# Shaping a nanobody against corrinoid adenosyltransferase

A phenylalanine on a loop marks this site on a Bacteriovoracales corrinoid adenosyltransferase, beside helices rich in charged residues. All structures and binding outcomes described here came from computational prediction, not measurement.

Target: MAKSKVYTRSGDKGQTGLVGGSRISKGSDLIDLYGEVDELNSHLGVATTLINDKALLEDLHTIQVKLFDLGSNLACEVEKRLQFKLPQLSKQDVDWLEQKIDKLDTELEPLKYFVLPGGSQACAVLHVCRTVCRRVERKMVAHLAVEDTPESSREYINRLSDYFFVLSRYINKVEGKAEIYWVPKKD

Starting nanobody: EVQLVESGGGLVQPGRSLTLSCAASGFTFSKYIMGWYRQAPGKQRELVAAIANEAALYADSVKGRFTISRDNAKNSIYLQMNSLRPEDTALYYCARARSPGDLGSFNVWGQGTQVTVSS

Here is the predicted structure of the unmutated complex.
Amino acid sequence: MAKSKVYTRSGDKGQTGLVGGSRISKGSDLIDLYGEVDELNSHLGVATTLINDKALLEDLHTIQVKLFDLGSNLACEVEKRLQFKLPQLSKQDVDWLEQKIDKLDTELEPLKYFVLPGGSQACAVLHVCRTVCRRVERKMVAHLAVEDTPESSREYINRLSDYFFVLSRYINKVEGKAEIYWVPKKD
Amino acid sequence: EVQLVESGGGLVQPGRSLTLSCAASGFTFSKYIMGWYRQAPGKQRELVAAIANEAALYADSVKGRFTISRDNAKNSIYLQMNSLRPEDTALYYCARARSPGDLGSFNVWGQGTQVTVSS
Repeated sequence: MAKSKVYTRSGDKGQTGLVGGSRISKGSDLIDLYGEVDELNSHLGVATTLINDKALLEDLHTIQVKLFDLGSNLACEVEKRLQFKLPQLSKQDVDWLEQKIDKLDTELEPLKYFVLPGGSQACAVLHVCRTVCRRVERKMVAHLAVEDTPESSREYINRLSDYFFVLSRYINKVEGKAEIYWVPKKD
Repeated sequence: EVQLVESGGGLVQPGRSLTLSCAASGFTFSKYIMGWYRQAPGKQRELVAAIANEAALYADSVKGRFTISRDNAKNSIYLQMNSLRPEDTALYYCARARSPGDLGSFNVWGQGTQVTVSS
């Protein structure tokens, strides 16, 4: 009487598909980074549906274009980036973010308390953008050698996270929403 | 240039007190959350305390013993460490939050000041 082949016992001995531990692949890391930047840009797209200020929307659109440029470079082998003449980020793009941060920051009071993400819906989504942006940065640092990293891109992503934080506070202010404070419970 | 310079570390006996100081420069101090981290040999750097302008938080291991404070006029933060224990032995780092008001990440560090608690 033949035994069913619905199950096997090969896995019962704890065998795994790993070879020598974790597998690291440059191509796999680039695909993951592209996907992370695409996710960030998608969350930013949601934020733009919640913001009515035309000047801010132009700024966010500029950022979305730059994120697309970055994603295109990450999806491309380094030597082919120049062959395809892909748009490059530059120091001027980082300077632009810094100027925008500085302007927004002039409108904001120093914080008295710790802030939780929240308030307006736009503020909440911008905090999602901030945290996903920080995840992109961590993965770029962990998986890209300096020579393979698109010009100015680490600085841009780093600064972009700061921009999202400052903008989230600004959006709450202009929409008349109170910041959500974390206040340690006193016993 | 953003700089954080710690001072006040040293060798102390268990049960005694020590005050750490951190002088900051190169940024608008009052806009940033500041913090103290520590790193014992062979361990990860851990948050000890953080301070906004009117609120502070502490790691559970130091609550009731340590007090963080700030003086915006002097661009400085302090850590008063009372009832010190051998397990408080570490290199203590002053840190600034990455973004104004952002508790989630610290990215500017001083050189550290050593605190050693032993008989």

Numbering is sequential along each chain and follows no antibody scheme. That phenylalanine, target Phe114, met all three of the binder's CDR loops. CDR2 ran along target residues Leu111 to Phe114, while CDR3 reached the helices. Each mutant was made from, and compared with, the working design, meaning the best so far.

## E54Q+R98N+D102Q

These mutations neutralized three salt-bridging binder residues: Glu54 had paired with target Lys112, Arg98 with Glu137 and Asp162, and Asp102 with Arg134. The predicted effect on binding was unfavorable. No reliable bound arrangement emerged, suggesting that at least one of those charge pairs mattered.

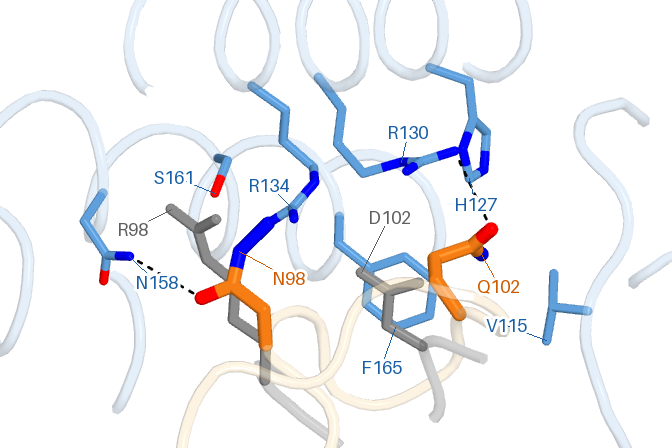
R98N+D102Q, with old side chains gray, new ones orange, and target residues including Arg130, Arg134 and Asn158 blue. Only one of the repeated predictions is pictured each time, with dashes for its possible hydrogen bonds; only those that persist from model to model count as bonds in the text.

## K31R+E54G

Binder Lys31 in CDR1 formed a salt bridge with target Asp105, and Glu54 in CDR2 held target Lys112 by both charge and backbone. These mutations weakened predicted binding, leaving the binder's placement uncertain. Arginine kept the charge, but glycine may have loosened CDR2.

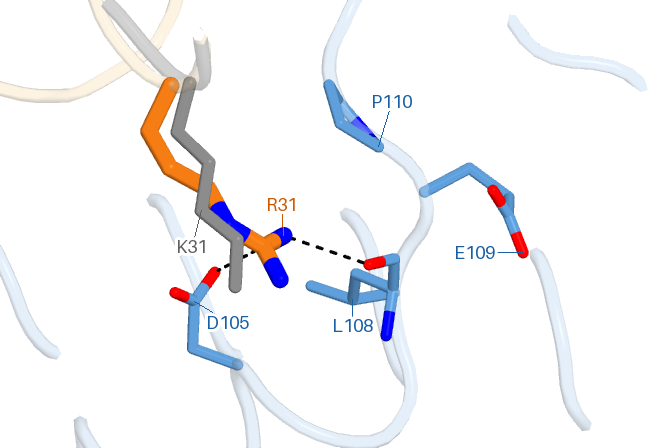
K31R beside target Asp105, Leu108, Glu109 and Pro110.

## L57I+R98F+G101V

Binder Leu57 rested on target Phe114 and Trp182, Arg98 bridged the target's acids, and Gly101 grazed target Leu111 and Phe165. With these mutations made, binding was expected to be comparable, and they were not kept.

The binder shifted. Its Ile57 retained both partners, Val101 found no lasting one, and Phe98 lay against target Arg130, Arg134 and Phe165. Aromatic packing and relief from repulsion by Arg134 may have offset the lost salt bridges.

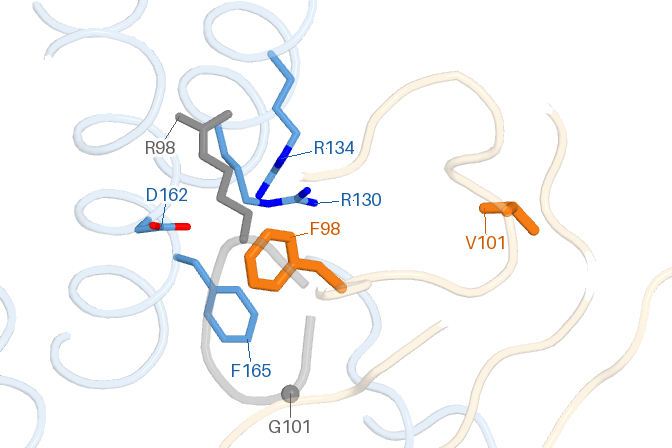
R98F+G101V near target Arg130, Arg134 and Phe165, with the old binder laid onto the new pose.

## R98E+G101Y+L103F

In CDR3, Arg98 faced target Glu137 and Asp162, Gly101 made only glancing contact, and Leu103 touched target Phe114. The computed outcome was a large loss of binding, with no dependable complex. Glutamate facing two acids was a plausible cause, though the added rings could also have crowded the interface.

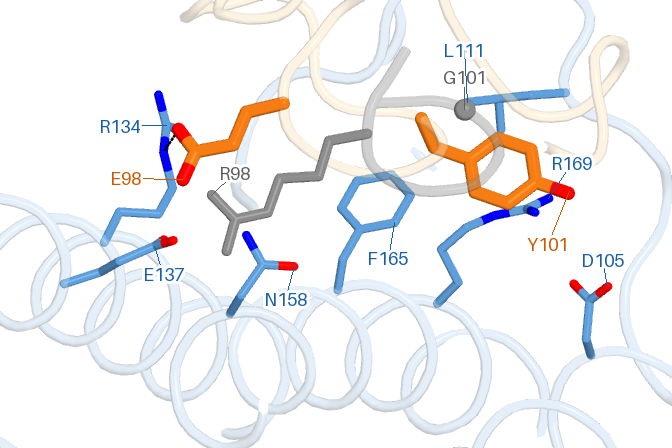
R98E+G101Y near target Arg134, Glu137 and Phe165.

## K31R+A52G

Binder Lys31 paired with target Asp105, while Ala52 nestled against target Tyr113 and Phe114. Against the working design, this mutant was predicted to be far worse and could not be placed reliably. Alanine's methyl group may have filled a useful space, although K31R, shared with an earlier loss, was also suspect.

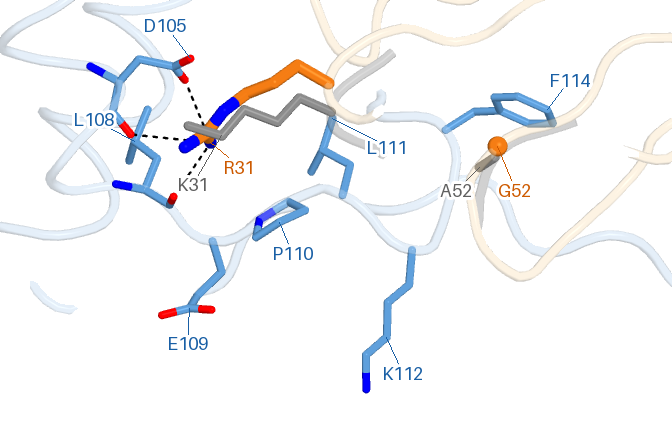
K31R+A52G beside target Asp105, Lys112 and Phe114.

## I33F+A56P

Binder Ile33 leaned on target Phe114, and Ala56 brushed target Phe114 and Pro184. Taken as a pair, the mutations appeared binding-neutral in the model and were not retained. Phe33 also reached target Leu111, but binder Ala50 lost its packing with Phe114, so gains and losses perhaps cancelled.

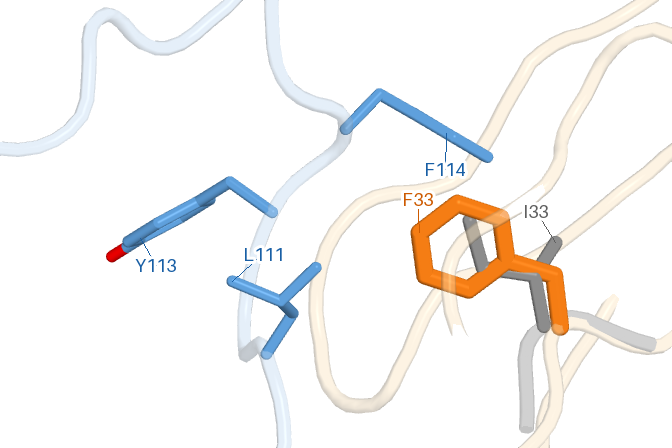
I33F beside target Leu111, Tyr113 and Phe114.

## E54W+N107R

Binder Glu54 contacted target Lys112 and Tyr113, whereas Asn107 in CDR3 had no consistent partner. The predicted effect was favorable, and this became the working design.

Trp54 preserved the packing and backbone hydrogen bond without the salt bridge, and Arg107 reached target Asn158. Binder Arg98 left target Glu137 and the like-charged Arg134, taking over from binder Lys31 in pairing with target Asp105. A better arrangement of charges may have helped.

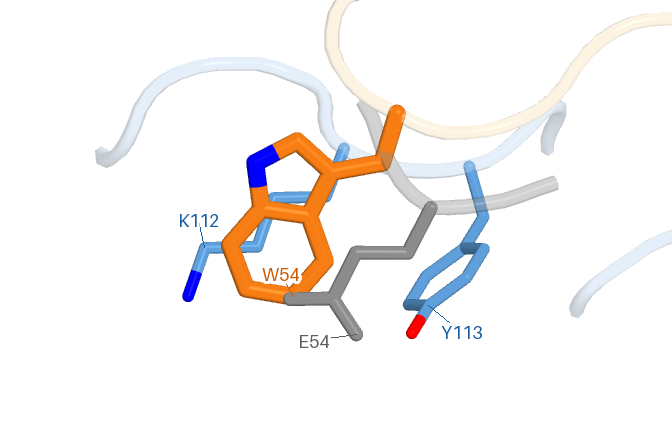
E54W beside target Lys112 and Tyr113.

## D102E+R107N

Binder Asp102 bridged to target Arg134 near the like-charged Asp162, and Arg107 lay against target Asn158. Lengthening the acid and restoring asparagine greatly weakened predicted binding. No trustworthy pose remained, so either the lost arginine or a poorly fitting glutamate could have been responsible.

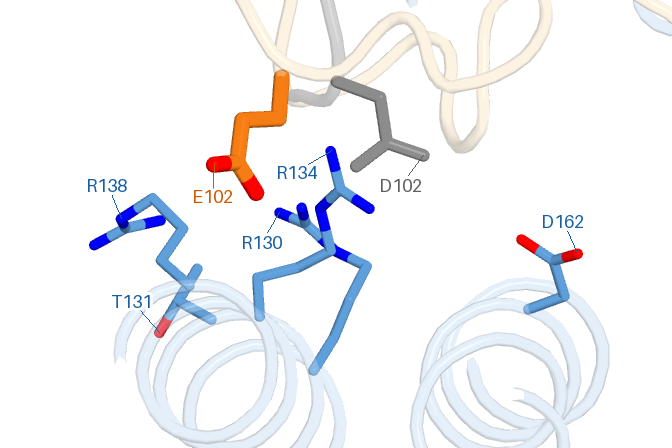
D102E near target Arg130, Arg134 and Asp162, with the mutant laid onto the earlier design's pose.

## W54G+R107S

Binder Trp54 covered target Lys112 and Tyr113, and Arg107 met target Asn158. With both shortened, binding was expected to be far poorer. The model settled on no clear complex, plausibly because two separate patches lost their side chains at once.

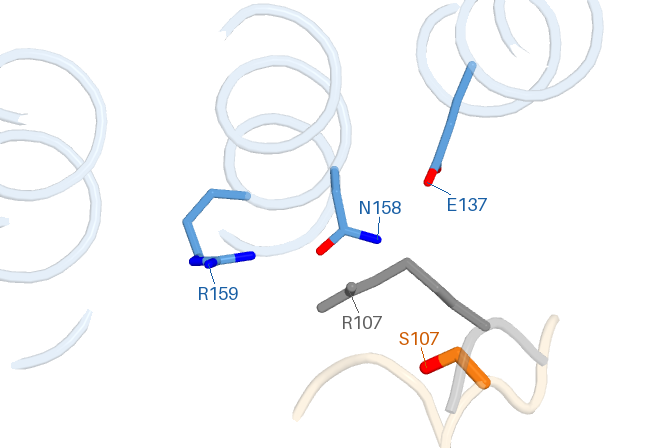
R107S near target Glu137, Asn158 and Arg159.

## Y58E+R98L+S105R

Binder Tyr58 had no stable contact, Arg98 paired with target Asp105, and Ser105 hydrogen-bonded to target Arg134. The outcome was a large predicted loss, with the pose unresolved. Leucine could not keep the salt bridge, and the new arginine may have repelled Arg134.

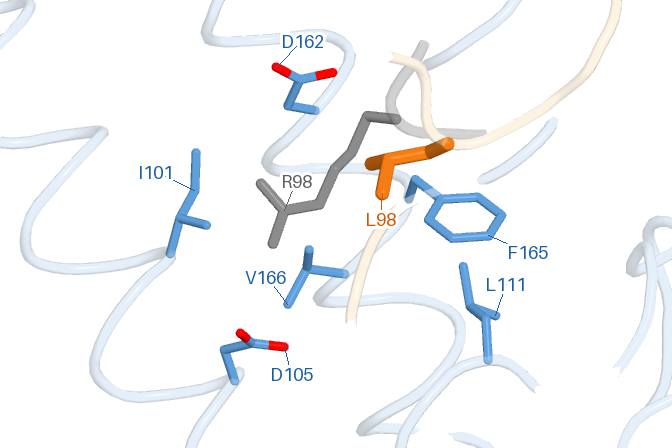
R98L near target Asp105, Asp162 and Phe165.

## W54G+L57K+R98P

Binder Trp54 touched target Lys112 and Tyr113, Leu57 met target Phe114 and Trp182, and Arg98 held target Asp105. Relative to the working design, modelled binding was far worse, without a credible pose. Lysine probably suited the aromatic patch poorly, while glycine and proline could have altered loop shapes.

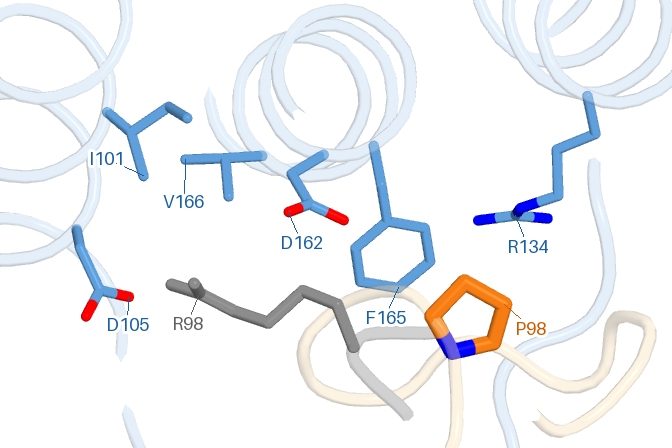
R98P near target Asp105, Arg134 and Asp162.

## I33F+A50L+A52E

Binder Ile33, Ala52 and, more loosely, Ala50 surrounded target Phe114. Taken together, these mutations appeared to disfavor predicted binding strongly, and no firm placement emerged. Since I33F had been tolerated earlier, bulk or charge at the two alanine positions was the likelier problem.

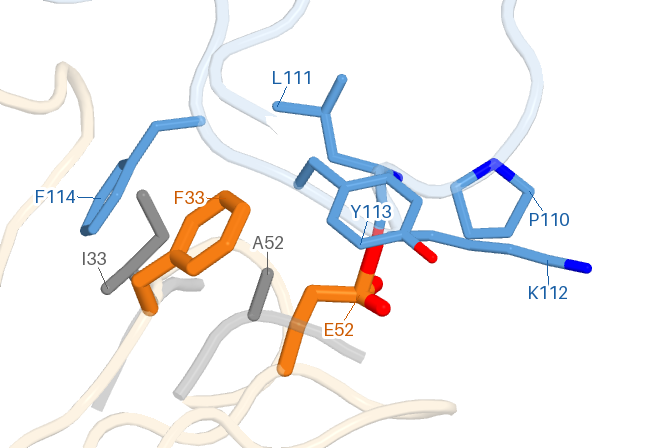
A52E+I33F beside target Leu111, Tyr113 and Phe114.

## K31W+A56G+S105G

Binder Lys31 now only rested against target Asp105, Ala56 skimmed target Phe114 and Pro184, and Ser105 bonded to target Arg134. The computed effect was favorable, and all three mutations entered the working design.

Trp31 spread across target Asp105, Leu108, Glu109 and Pro110. Gly56 stayed peripheral, and Gly105 kept the backbone hydrogen bond to Arg134. Broader packing or greater backbone freedom could have explained the gain.

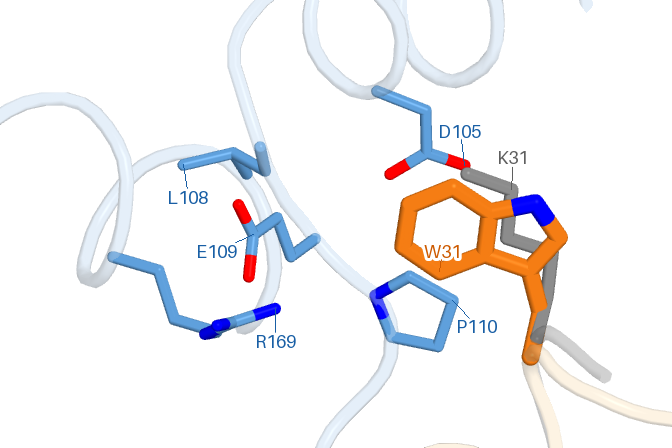
K31W beside target Asp105, Leu108, Glu109 and Pro110.

## S30D+G56T+S99H

Binder Ser30 touched target Pro110, Gly56 lay at the edge of target Phe114, and Ser99 met target Phe165. These mutations weakened predicted binding.

Asp30 still touched Pro110, Thr56 remained marginal, and His99 added target Arg130. However, binder Asn53 and Ala55 lost their backbone-to-backbone hydrogen bonds with target Leu111 and Lys112. An acid near target Glu109 may have disturbed that pairing.

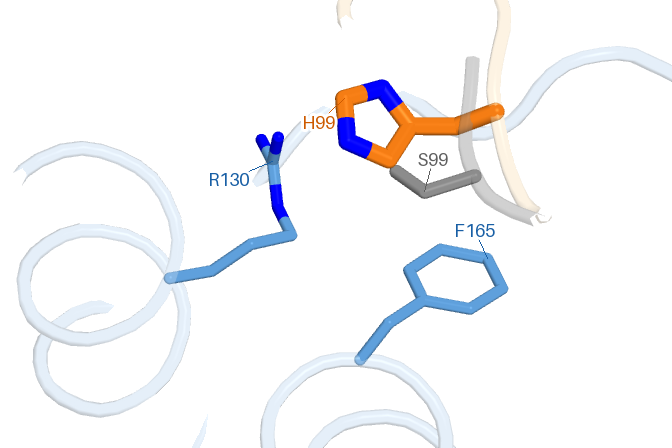
S99H beside target Arg130 and Phe165.

## S30D+P100V+G105S

Binder Ser30 met target Pro110, Pro100 sat among target Phe114, Val115 and Phe165, and Gly105 bonded to target Arg134. With these mutations made, binding was expected to be far poorer. There was no dependable structure to explain why, although S30D again accompanied a loss.

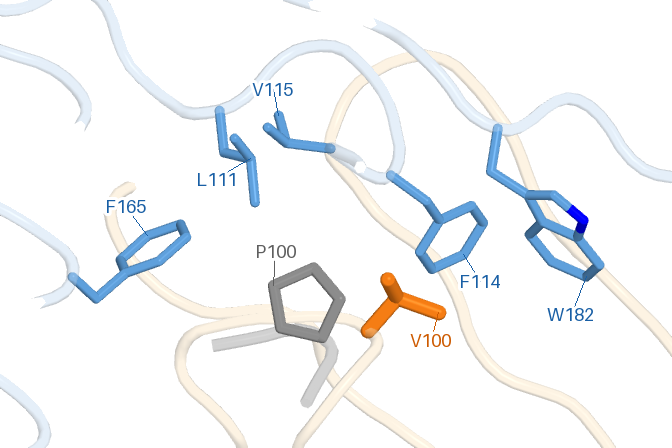
P100V near target Phe114, Val115 and Phe165.

## G56T+S99H+P100V

Binder Gly56 grazed target Phe114, Ser99 touched target Phe165, and Pro100 contacted both, plus Val115. The outcome was a predicted gain in binding, making this the working design.

Thr56 stayed marginal, and Val100 kept only Phe114. His99 lay against target Arg130 and Phe165 and hydrogen-bonded to the Val115 backbone, while binder Asp102 gained a salt bridge to Arg130. These polar contacts may have outweighed those lost. Each mutation had already appeared in a losing mutant containing S30D, which cast further suspicion on that aspartate.

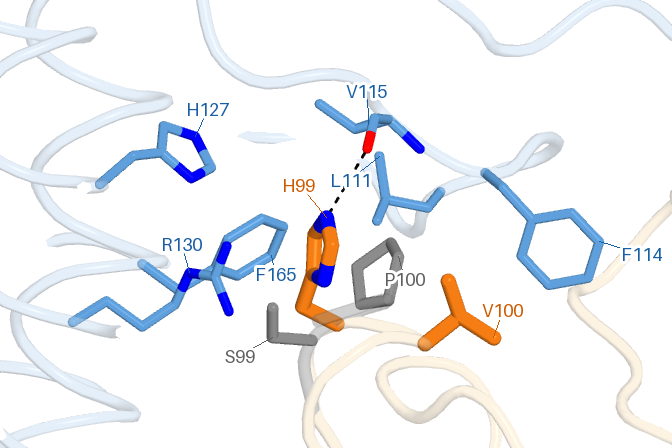
S99H+P100V near target Phe114, Val115, Arg130 and Phe165.

## W31K+W54E

Binder Trp31 spanned target Asp105 and Leu108 to Pro110, and Trp54 covered target Lys112 and Tyr113. Against the working design, reverting both was predicted to be about equivalent, so the tryptophans stayed.

Lys31 hydrogen-bonded to the Asp105 backbone, and Glu54 recovered its Lys112 salt bridge. Polar contacts apparently substituted for packing, so the earlier gains may have owed much to the mutations that accompanied the tryptophans.

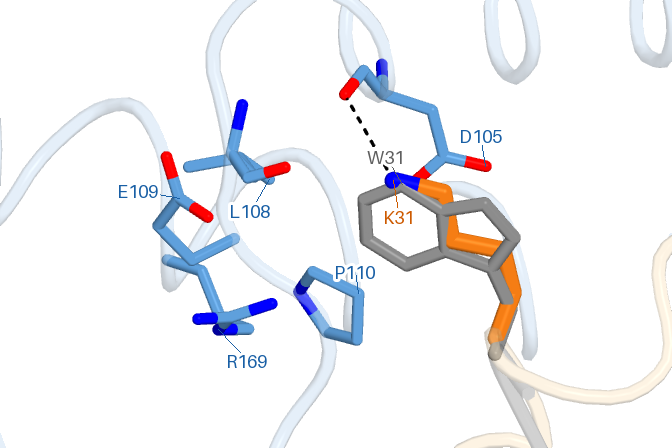
W31K beside target Asp105, Leu108, Glu109 and Pro110.

## What this target wants from a binder

The best design carried K31W+E54W+A56T+S99H+P100V+S105G+N107R. It was predicted to bind far better than the start, with moderate confidence in its interface.

Final nanobody: EVQLVESGGGLVQPGRSLTLSCAASGFTFSWYIMGWYRQAPGKQRELVAAIANWATLYADSVKGRFTISRDNAKNSIYLQMNSLRPEDTALYYCARARHVGDLGGFRVWGQGTQVTVSS

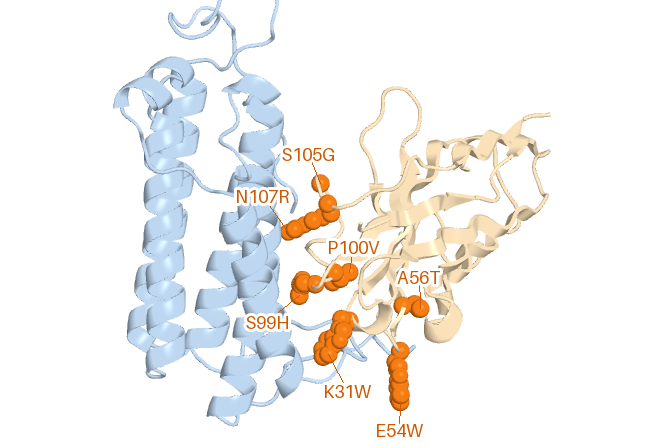
The final complex, with the target pale blue, the binder pale orange and side chains that differ from the start as orange spheres.

The predictions favored a nonpolar cradle for target Phe114: small residues at binder positions 50, 52 and 55, and larger hydrophobic ones at 33, 57 and 100. They also favored hydrogen bonds from binder residues 53 to 55 to the backbone of target Leu111 and Lys112. Binder positions 31 and 54 accepted either two tryptophans or the original lysine and glutamate.

On the helices, the predictions favored complementary charges in CDR3: Arg98 for target Asp105, Asp102 for target Arg130 and Arg134, and Arg107 for target Glu137. Binder His99 added packing against target Phe165, as did Phe106 against target Arg138 and Val141.

Because mutations came in groups, the warnings remain inferences. The predictions argued against losing binder Arg107, placing an acid at 30 or 98, using arginine at 31 or glycine at 54, and bringing charge or excess bulk into the cradle around target Phe114.